Client: A tryptophan, with its broad ring and an NH that can donate a hydrogen bond, stands out in the site on my target, the tellurite resistance protein TerB from Aquisphaera, or possibly one domain of it.

The target sequence is: MGFFNALKRVLTHEGRKEADDDATRRIRDLWGLDEEEPGASPSATVGADASAYDRSQWQKRLQRIVDELPESRPRWADLMQDAHALHLEPAWLHERHLEALALLVRRAVADRVFSEQEHRRIDLARDLMNIPEEEAVKVLHDIVAEAEAVFGAPIKDEG

The starting design, a 63-residue minibinder, is: NRRRFRRFRFNGSGDALQDLLAAMYEAAIIAENPPLYLDSEEEAREFAEYMEELRRAYRRLRQ

Backbone model:
């Protein structure tokens, strides 16, 4: 949802000044100057305390590991041990896993080609995160449709 | 190239607009999720400059 809005702002003239400011502000928000975007996207950390910070840092590690599979696979066990130590609930973990998969798929199709290597990376990520095949297929289908709408052209599937 | 975004370069190898849209699509992923992809103030500054480069390239191609 917010992903398409950001891209739309970059691509269009109307409201361009607002889009320019929004992109810069989002980057500055990275450093904690103002991280809160009310109602903008799912489960941003709001009213942050030490627990919210720890969850945010864990999520950052999750995404980095997933993006660097298969080479990053040895780091998976430590990541999940830390999830246990932080008492991260299974439902919260599942939602973060689905978000990480979606971002992985978006990056995989970003150059309009969905390579065999990316197929394998996504399959390994799904297995590690215990995402049922039906849910993963839906994520893939929805994002490919999303990306093709943006590109105005089909994604070449090489896997 | 672990965490860094790919920089777009025109190299004459296809539809320039399609290549630019692909670069802008990936940039939007990062722009919506800066804590996941940007590790430092320097990287954030570099990314902001990159976004401006993409915006300028888009304006040129749209003319």
């Amino acid at each position: 949802m917010g992903f398409f809005n950001a891209l739309k702002r970059v691509l269009t003239h109307e409201g361009r000044k607002e889009a320019d400011d929004d992109a810069t502000r989002r980057i500055r928000d990275l450093w904690g100057l103002d991280e809160e975007e009310p109602g903008a996207s799912p489960s941003a950390t709001v009213g942050a305390d030490a627990s919210a910070y720890d969850r945010s840092q864990w999520q950052k590690r999750l995404q980095r590991i997933v993006d660097e599979l298969p080479e990053s696979r040895p780091r998976w066990a430590d990541l999940m041990q830390d999830a246990h130590a932080l008492h991260l609930e299974p439902a919260w973990l599942h939602e973060r896993h689905l978000e990480a998969l979606a971002l992985l798929v978006r990056r995989a199709v970003a150059d309009r080609v969905f390579s065999e290597q990316e197929h394998r990376r996504i399959d390994l990520a799904r297995d590690l995160m215990n995402i049922p095949e039906e849910e993963a297929v839906k994520v893939l289908h929805d994002i490919v449709a999303e990306a093709e709408a943006v590109f105005g052209a089909p994604i070449k599937d090489e896997g | 190239n672990r965490r860094r975004f790919r920089r777009f370069r025109f190299n004459g190898s296809g539809d320039a607009l399609q290549d630019l849209l692909a670069a802008m699509y990936e940039a939007a992923i990062i722009a919506e999720n800066p804590p996941l992809y940007l590790d430092s103030e320097e990287e954030a500054r570099e990314f902001a400059e990159y976004m401006e480069e993409l915006r300028r390239a888009y304006r040129r191609l749209r003319q």

Consultant: That tryptophan is the target's W31, part of a mostly helical site that also has a stretch bearing R106, R107, A110 and the loop residue R112. Every structure and binding effect we discuss is computed, not measured. Each variant is built on the working design, the best so far, and compared with it. Substitutions always refer to the binder.

Client: What does R2K+P34F do?

Consultant: Both are loop positions, with R2 against the target's E68 and P34 against its L30. The predicted effect is neutral, so the working design stays. Neither new residue holds a steady contact, and the pose shifts. The original contacts seem dispensable, though the shift may hide offsetting effects.

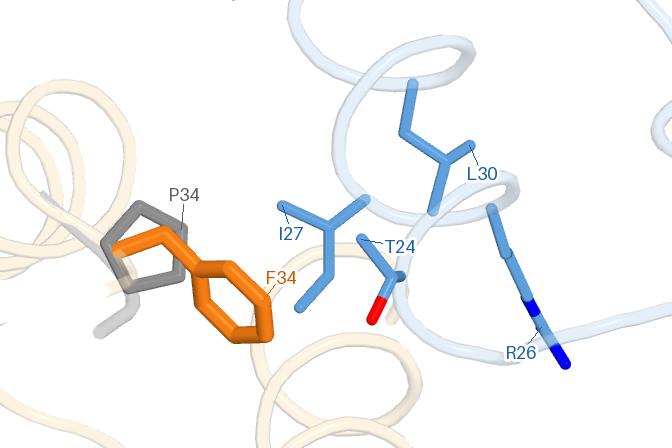
P34F is shown near the target's R26, I27 and L30, with the old side chain gray, the new one orange and target residues blue. These views use one predicted model apiece and draw its polar contacts as dashes; a bond that most other predictions lack is treated as absent in the text.

Client: And E26Y, in the first helix?

Consultant: E26 forms a salt bridge with the target's R107 and rests on its A110. The variant ranks worse, and the prediction cannot place it with confidence. Tyrosine gives up the negative charge that complements arginine and adds bulk, either of which could be responsible.

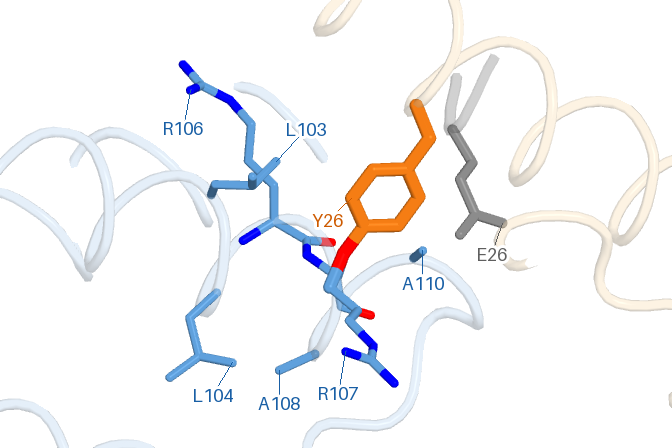
E26Y is shown with the target's R106, R107 and A110.

Client: What about Y37P?

Consultant: Y37 sits in the loop between the helices, against the target's Q63 and R107. The predicted effect is strongly negative, and no reliable pose emerges. Proline removes the aromatic ring and restricts the backbone, so the loop probably no longer fits this surface.

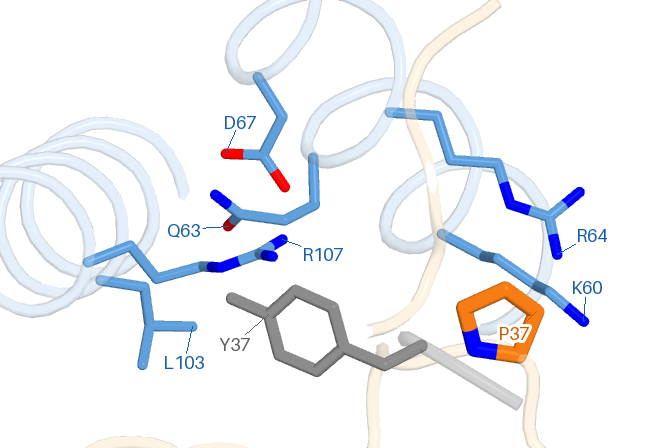
Y37P, laid onto the earlier design's pose, appears with the target's K60, Q63 and R107.

Client: How does I29S fare?

Consultant: I29, in the first helix, nestles against the target's F3, R106 and R107. This variant is far inferior by the score, and its placement is uncertain. Arginine has a hydrocarbon stem beneath its charged tip, and a small polar serine likely cannot cover those stems as isoleucine does.

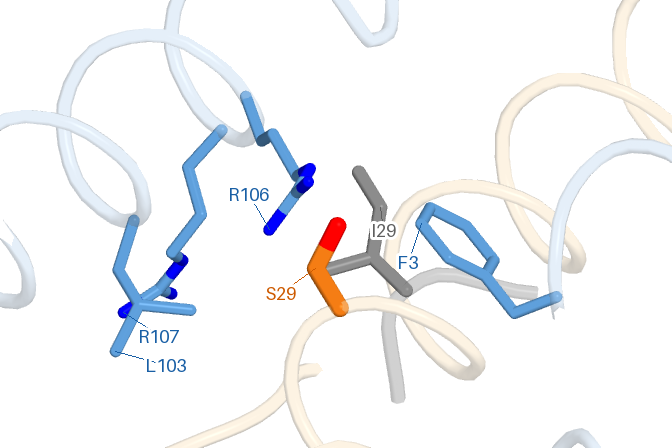
I29S is shown among the target's F3, L103, R106 and R107.

Client: And A28S next door?

Consultant: A28 touches the target's F3 and L7. The variant ranks better and becomes the working design. S28 hydrogen-bonds to the target's W31 in a shifted pose. The binder's M24, Y25 and A31 gain packing on the target's L33, E146 and L30, respectively, while some contacts with the target's N-terminal end and K60 disappear. The hydroxyl plausibly favors this arrangement, though the gain may come from the whole rearrangement.

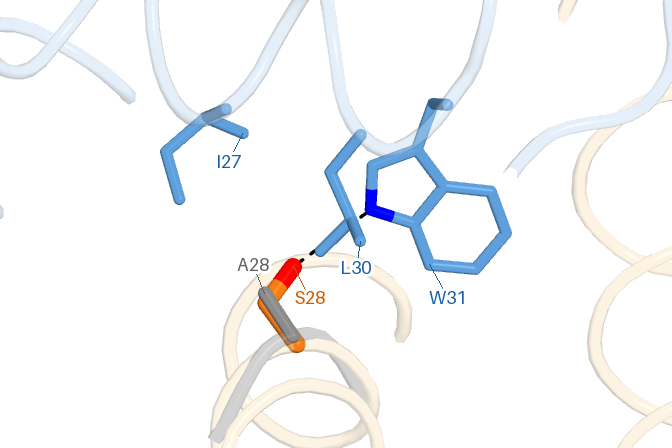
A28S appears beside the target's I27, L30 and W31, with the old binder laid onto the new pose.

Client: What happens with E26D+S40M?

Consultant: E26 pairs with the target's R107 and lies on its A110, while S40, in the loop, only grazes the target's A44. The predicted effect is strongly negative, with no trustworthy pose. Aspartate keeps the charge but has less reach, which may matter, although the methionine could also be at fault.

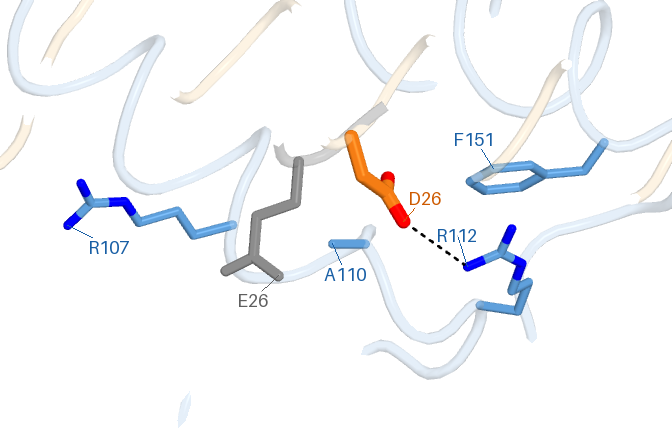
E26D is shown with the target's R107, A110, R112 and F151.

Client: What about I29T?

Consultant: In the current pose, I29 lies on the target's R106 and R107. The variant ranks worse. T29 just brushes those arginines and the target's L103. Threonine branches like isoleucine but is shorter and polar, so this result and the serine one both suggest a need for hydrophobic bulk.

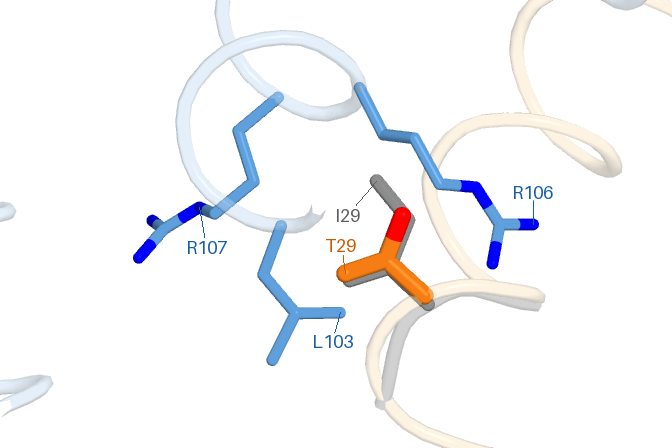
I29T is shown beside the target's L103, R106 and R107.

Client: And M51Q, in the second helix?

Consultant: M51 leans on the target's W31. By the score, the variant is far inferior, and its position on the target is unresolved. Glutamine is similar in length, but its polar amide is probably a poorer partner for the ring than methionine's nonpolar, sulfur-containing chain.

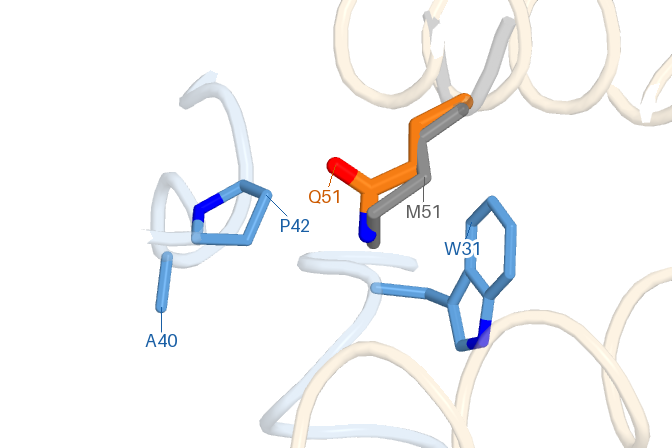
M51Q, laid onto the earlier design's pose, appears with the target's W31, A40 and P42.

Client: How does Y37W do?

Consultant: Y37 now rests against the target's Q63. The variant ranks far worse and yields no dependable pose, so an aromatic ring alone is not enough. With proline also disfavored, I infer that the loop needs something close to tyrosine's shape, or perhaps its hydroxyl.

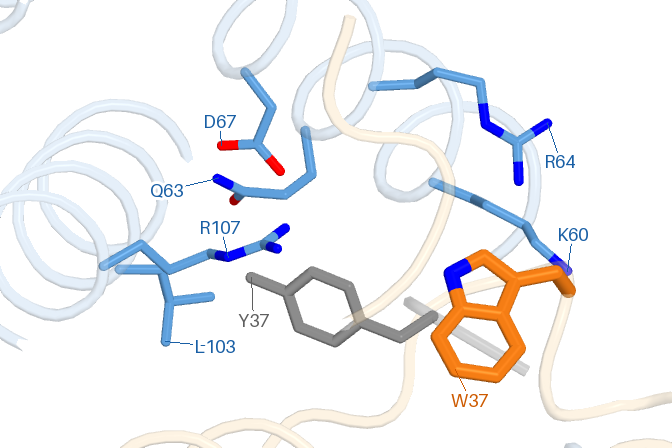
Y37W, laid onto the earlier design's pose, appears with the target's K60, Q63 and R107.

Client: What about Q18L+A57R?

Consultant: Q18, in the first helix, hydrogen-bonds through its backbone to the target's R112 and also bonds to the backbone of the target's F151. A57, in the second helix, has no lasting target contact. The predicted effect is positive, and both substitutions enter the working design.

L18 packs against the target's R112, F151 and A153, while R57 has no steady partner. The binder's R55 and R59 lose contacts with the target's E35, E36 and P38. Leucine covering a largely nonpolar patch is a plausible explanation, but neither substitution is tested alone.

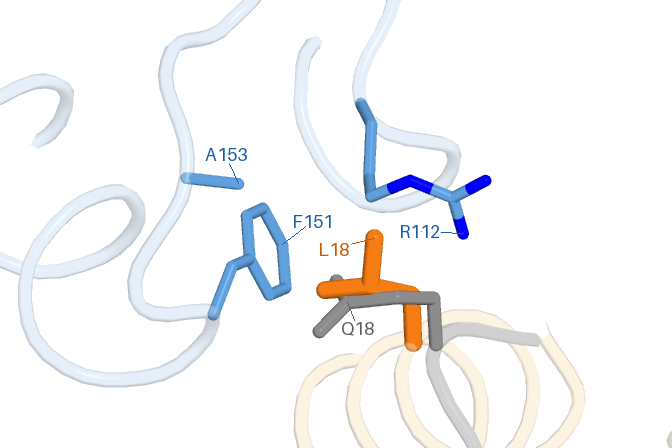
Q18L is shown with the target's R112, F151 and A153.

Client: And R2W+E26N?

Consultant: R2 only skims the target's E68, while E26 has its salt bridge to the target's R107 and its contact with A110. This pair ranks far worse. W2 finds no steady partner, and N26 keeps the A110 contact but loses the bridge. New packing between the binder's E32 and the target's R26 does not compensate. I suspect the lost charge, though the tryptophan's share is unknown.

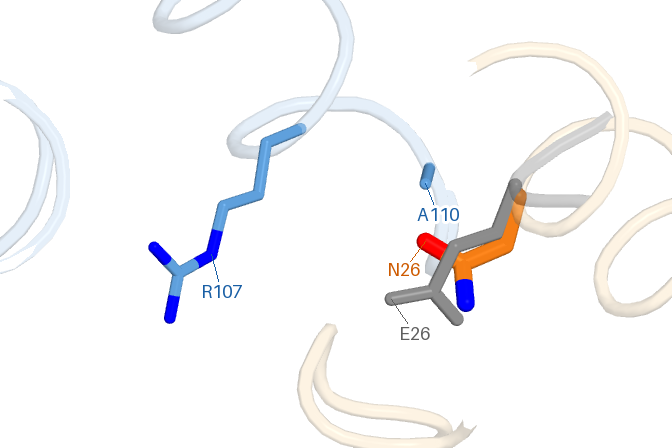
E26N is shown beside the target's R107 and A110.

Client: What does R3F do?

Consultant: R3, in the binder's opening loop, makes only glancing contact with the target's D67 and R107. The variant ranks about the same and is not kept. The phenylalanine settles on no target residue, and the binder's R59 regains a hydrogen bond to the backbone of the target's E35. Position 3 seems to contribute little.

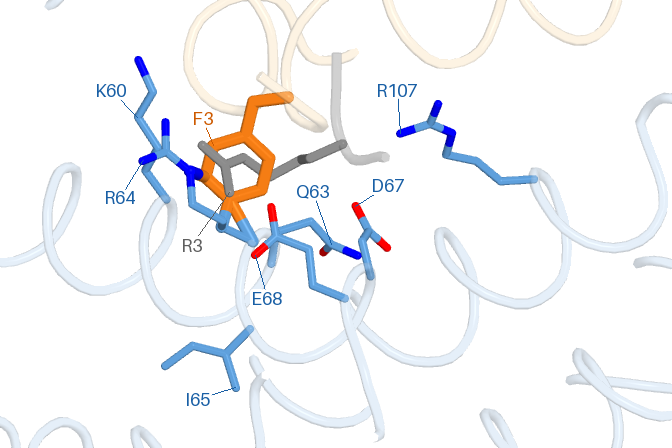
R3F is shown near the target's R64, D67, E68 and R107.

Client: How about E26I?

Consultant: The glutamate still pairs with the target's R107 and sits on its A110. The predicted effect is strongly negative, and the binder cannot be placed reliably. Isoleucine might suit an alanine neighbor, but it offers no charge to the arginine, which likely matters more.

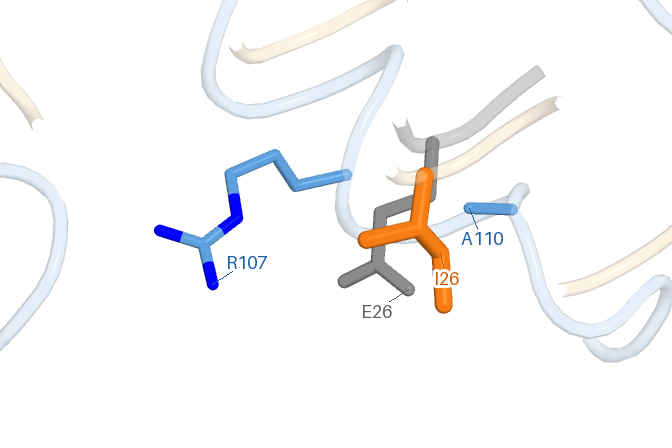
E26I, laid onto the earlier design's pose, appears with the target's R107 and A110.

Client: And D19Y?

Consultant: D19, in the first helix, forms a salt bridge with the target's R112. The variant is far inferior by the score. Y19 makes only faint contact with that arginine. Aromatic rings can stack on arginine, but here the ring apparently cannot replace the charge pair.

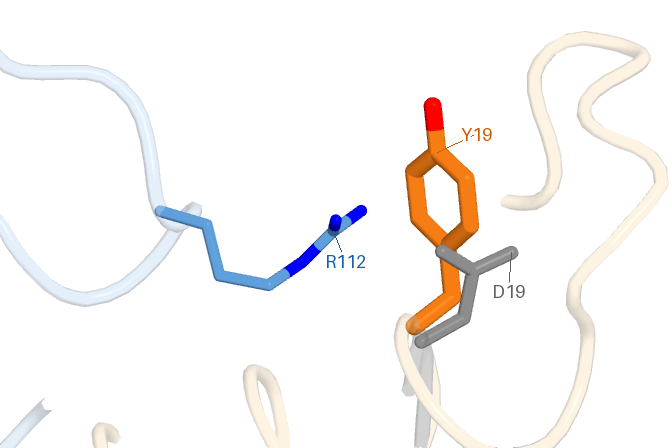
D19Y is shown beside the target's R112.

Client: What does E26Y do in the current working design?

Consultant: It again replaces the glutamate that meets the target's R107 and A110. This time it ranks far worse, once more without a credible pose. The substitutions adopted in between evidently do not make room for a bulky, uncharged residue here.

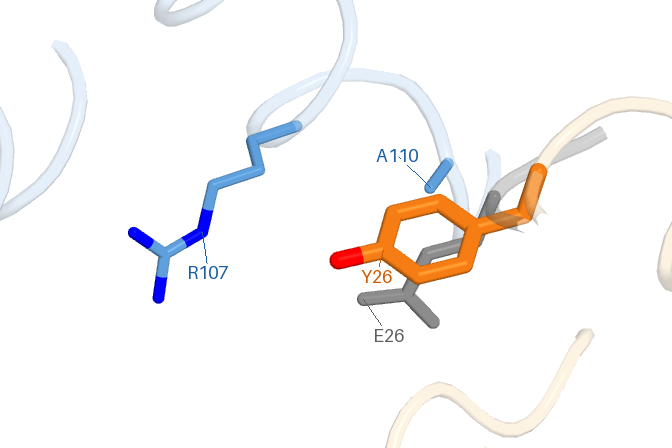
E26Y is shown with the target's R107 and A110.

Client: What about M51L?

Consultant: M51 still rests on the target's W31. The predicted effect is strongly negative. L51 also packs on W31, but the pose shifts. The binder's E32 and N33 lose the target's L30 and L103, respectively, while its L36 gains the target's K60. Taken with glutamine, this suggests that the position needs both nonpolar character and methionine's flexible, unbranched shape.

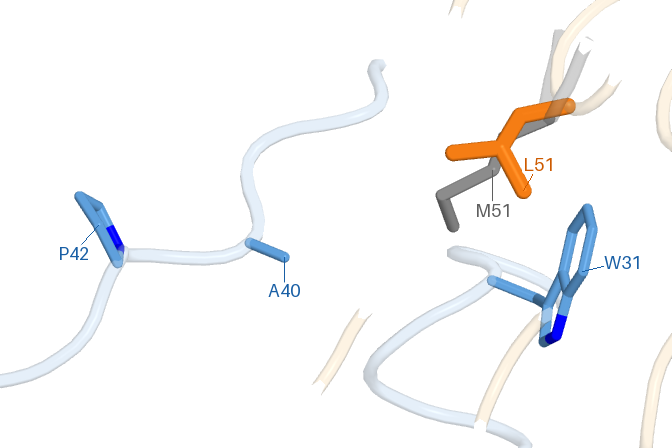
M51L is shown with the target's W31, A40 and P42.

Client: And L18R?

Consultant: L18 lies across the target's R112, F151 and A153. By the score, the variant is inferior. R18 still packs on R112 and A153 and adds a hydrogen bond to the backbone of the target's G152, but it no longer packs on F151 and brings a positive charge close to R112. Repulsion and poorer coverage of the ring probably outweigh the new bond.

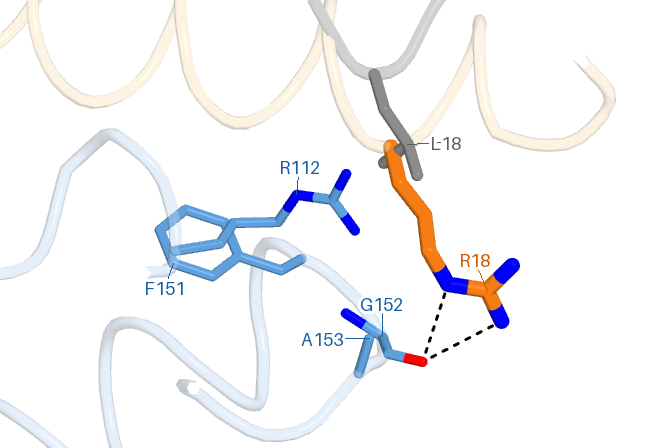
L18R is shown among the target's R112, F151, G152 and A153.

Client: How does A22S fare?

Consultant: A22, in the first helix, lightly touches the target's A110, R112 and F151. The variant is superior by the score and becomes the working design. S22 hydrogen-bonds to the backbone of the target's A110 and to R112. Serine seems small enough to fit the space while reaching polar partners that alanine's methyl group cannot use.

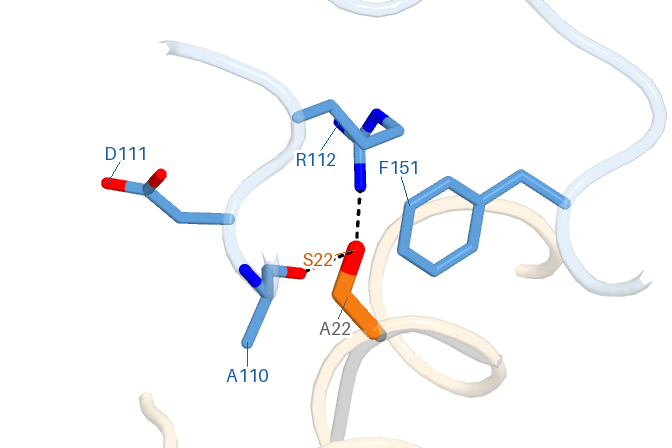
A22S is shown with the target's A110, D111, R112 and F151.

Client: And F47L?

Consultant: F47, in the second helix, has no persistent target contact in this pose. The predicted effect is neutral, so the working design keeps F47. L47 packs on the target's P42, while the binder's A31 loses the target's L30 and its P35 loses a backbone hydrogen bond to the target's K60. These changes may simply cancel.

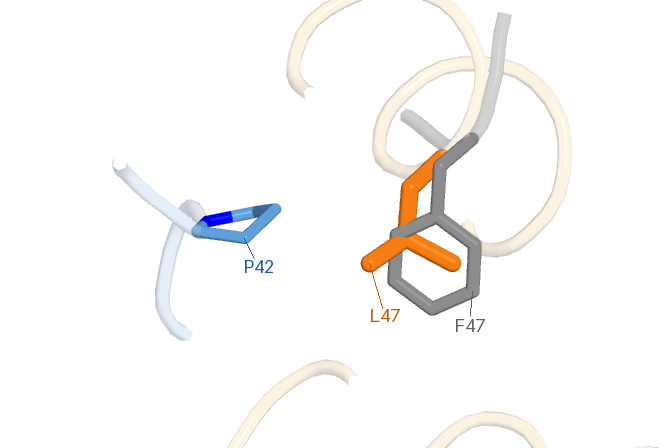
F47L is shown beside the target's P42.

Client: Which design is best overall?

Consultant: The one carrying Q18L+A22S+A28S+A57R. It ranks far better than the start, and its interface is predicted with confidence.

Its sequence is: NRRRFRRFRFNGSGDALLDLLSAMYEASIIAENPPLYLDSEEEAREFAEYMEELRRRYRRLRQ

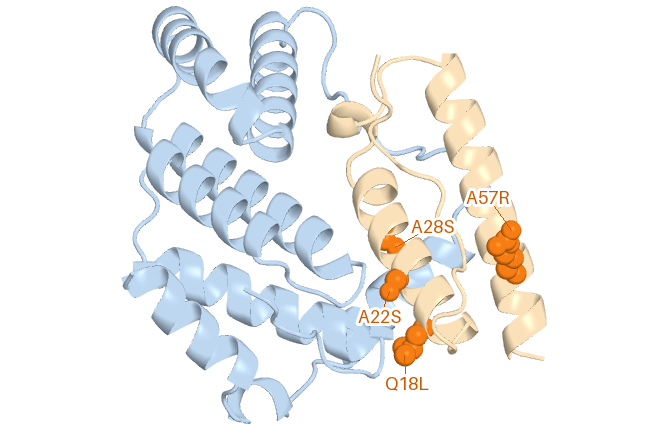
The whole final complex is shown with the target pale blue, the binder pale orange and the side chains that differ from the start as orange spheres.

Client: So what does this target want from a binder?

Consultant: Around the target's R112, the predictions favor an acidic aspartate at binder position 19 and a small, hydrogen-bonding serine at 22. They prefer leucine to arginine at 18, over the target's F151 and A153, although its advantage over glutamine is seen only together with A57R.

Along the target's R106, R107 and A110, they favor hydrophobic isoleucine at 29 and glutamate at 26. Every variant replacing that glutamate ranks worse, yet the final model shows only its A110 packing, so the salt bridge is an uncertain explanation. The binder's Y25 packs broadly between the target's R106 and F151 and hydrogen-bonds to its E146, but no variant tests it.

At the target's W31, they favor a hydrogen bond from serine at 28 and flexible, nonpolar packing from methionine at 51. In the binder's loop they favor tyrosine at 37, against the target's Q63, with the untested D39 pairing with the target's K60.

Positions 2, 3, 34 and 47 look tolerant of the neutral swaps tried. The predictions argue against removing the acids at 19 and 26, placing a positive charge at 18, putting small polar residues at 29, or assuming that a similar side chain will serve at 37 or 51.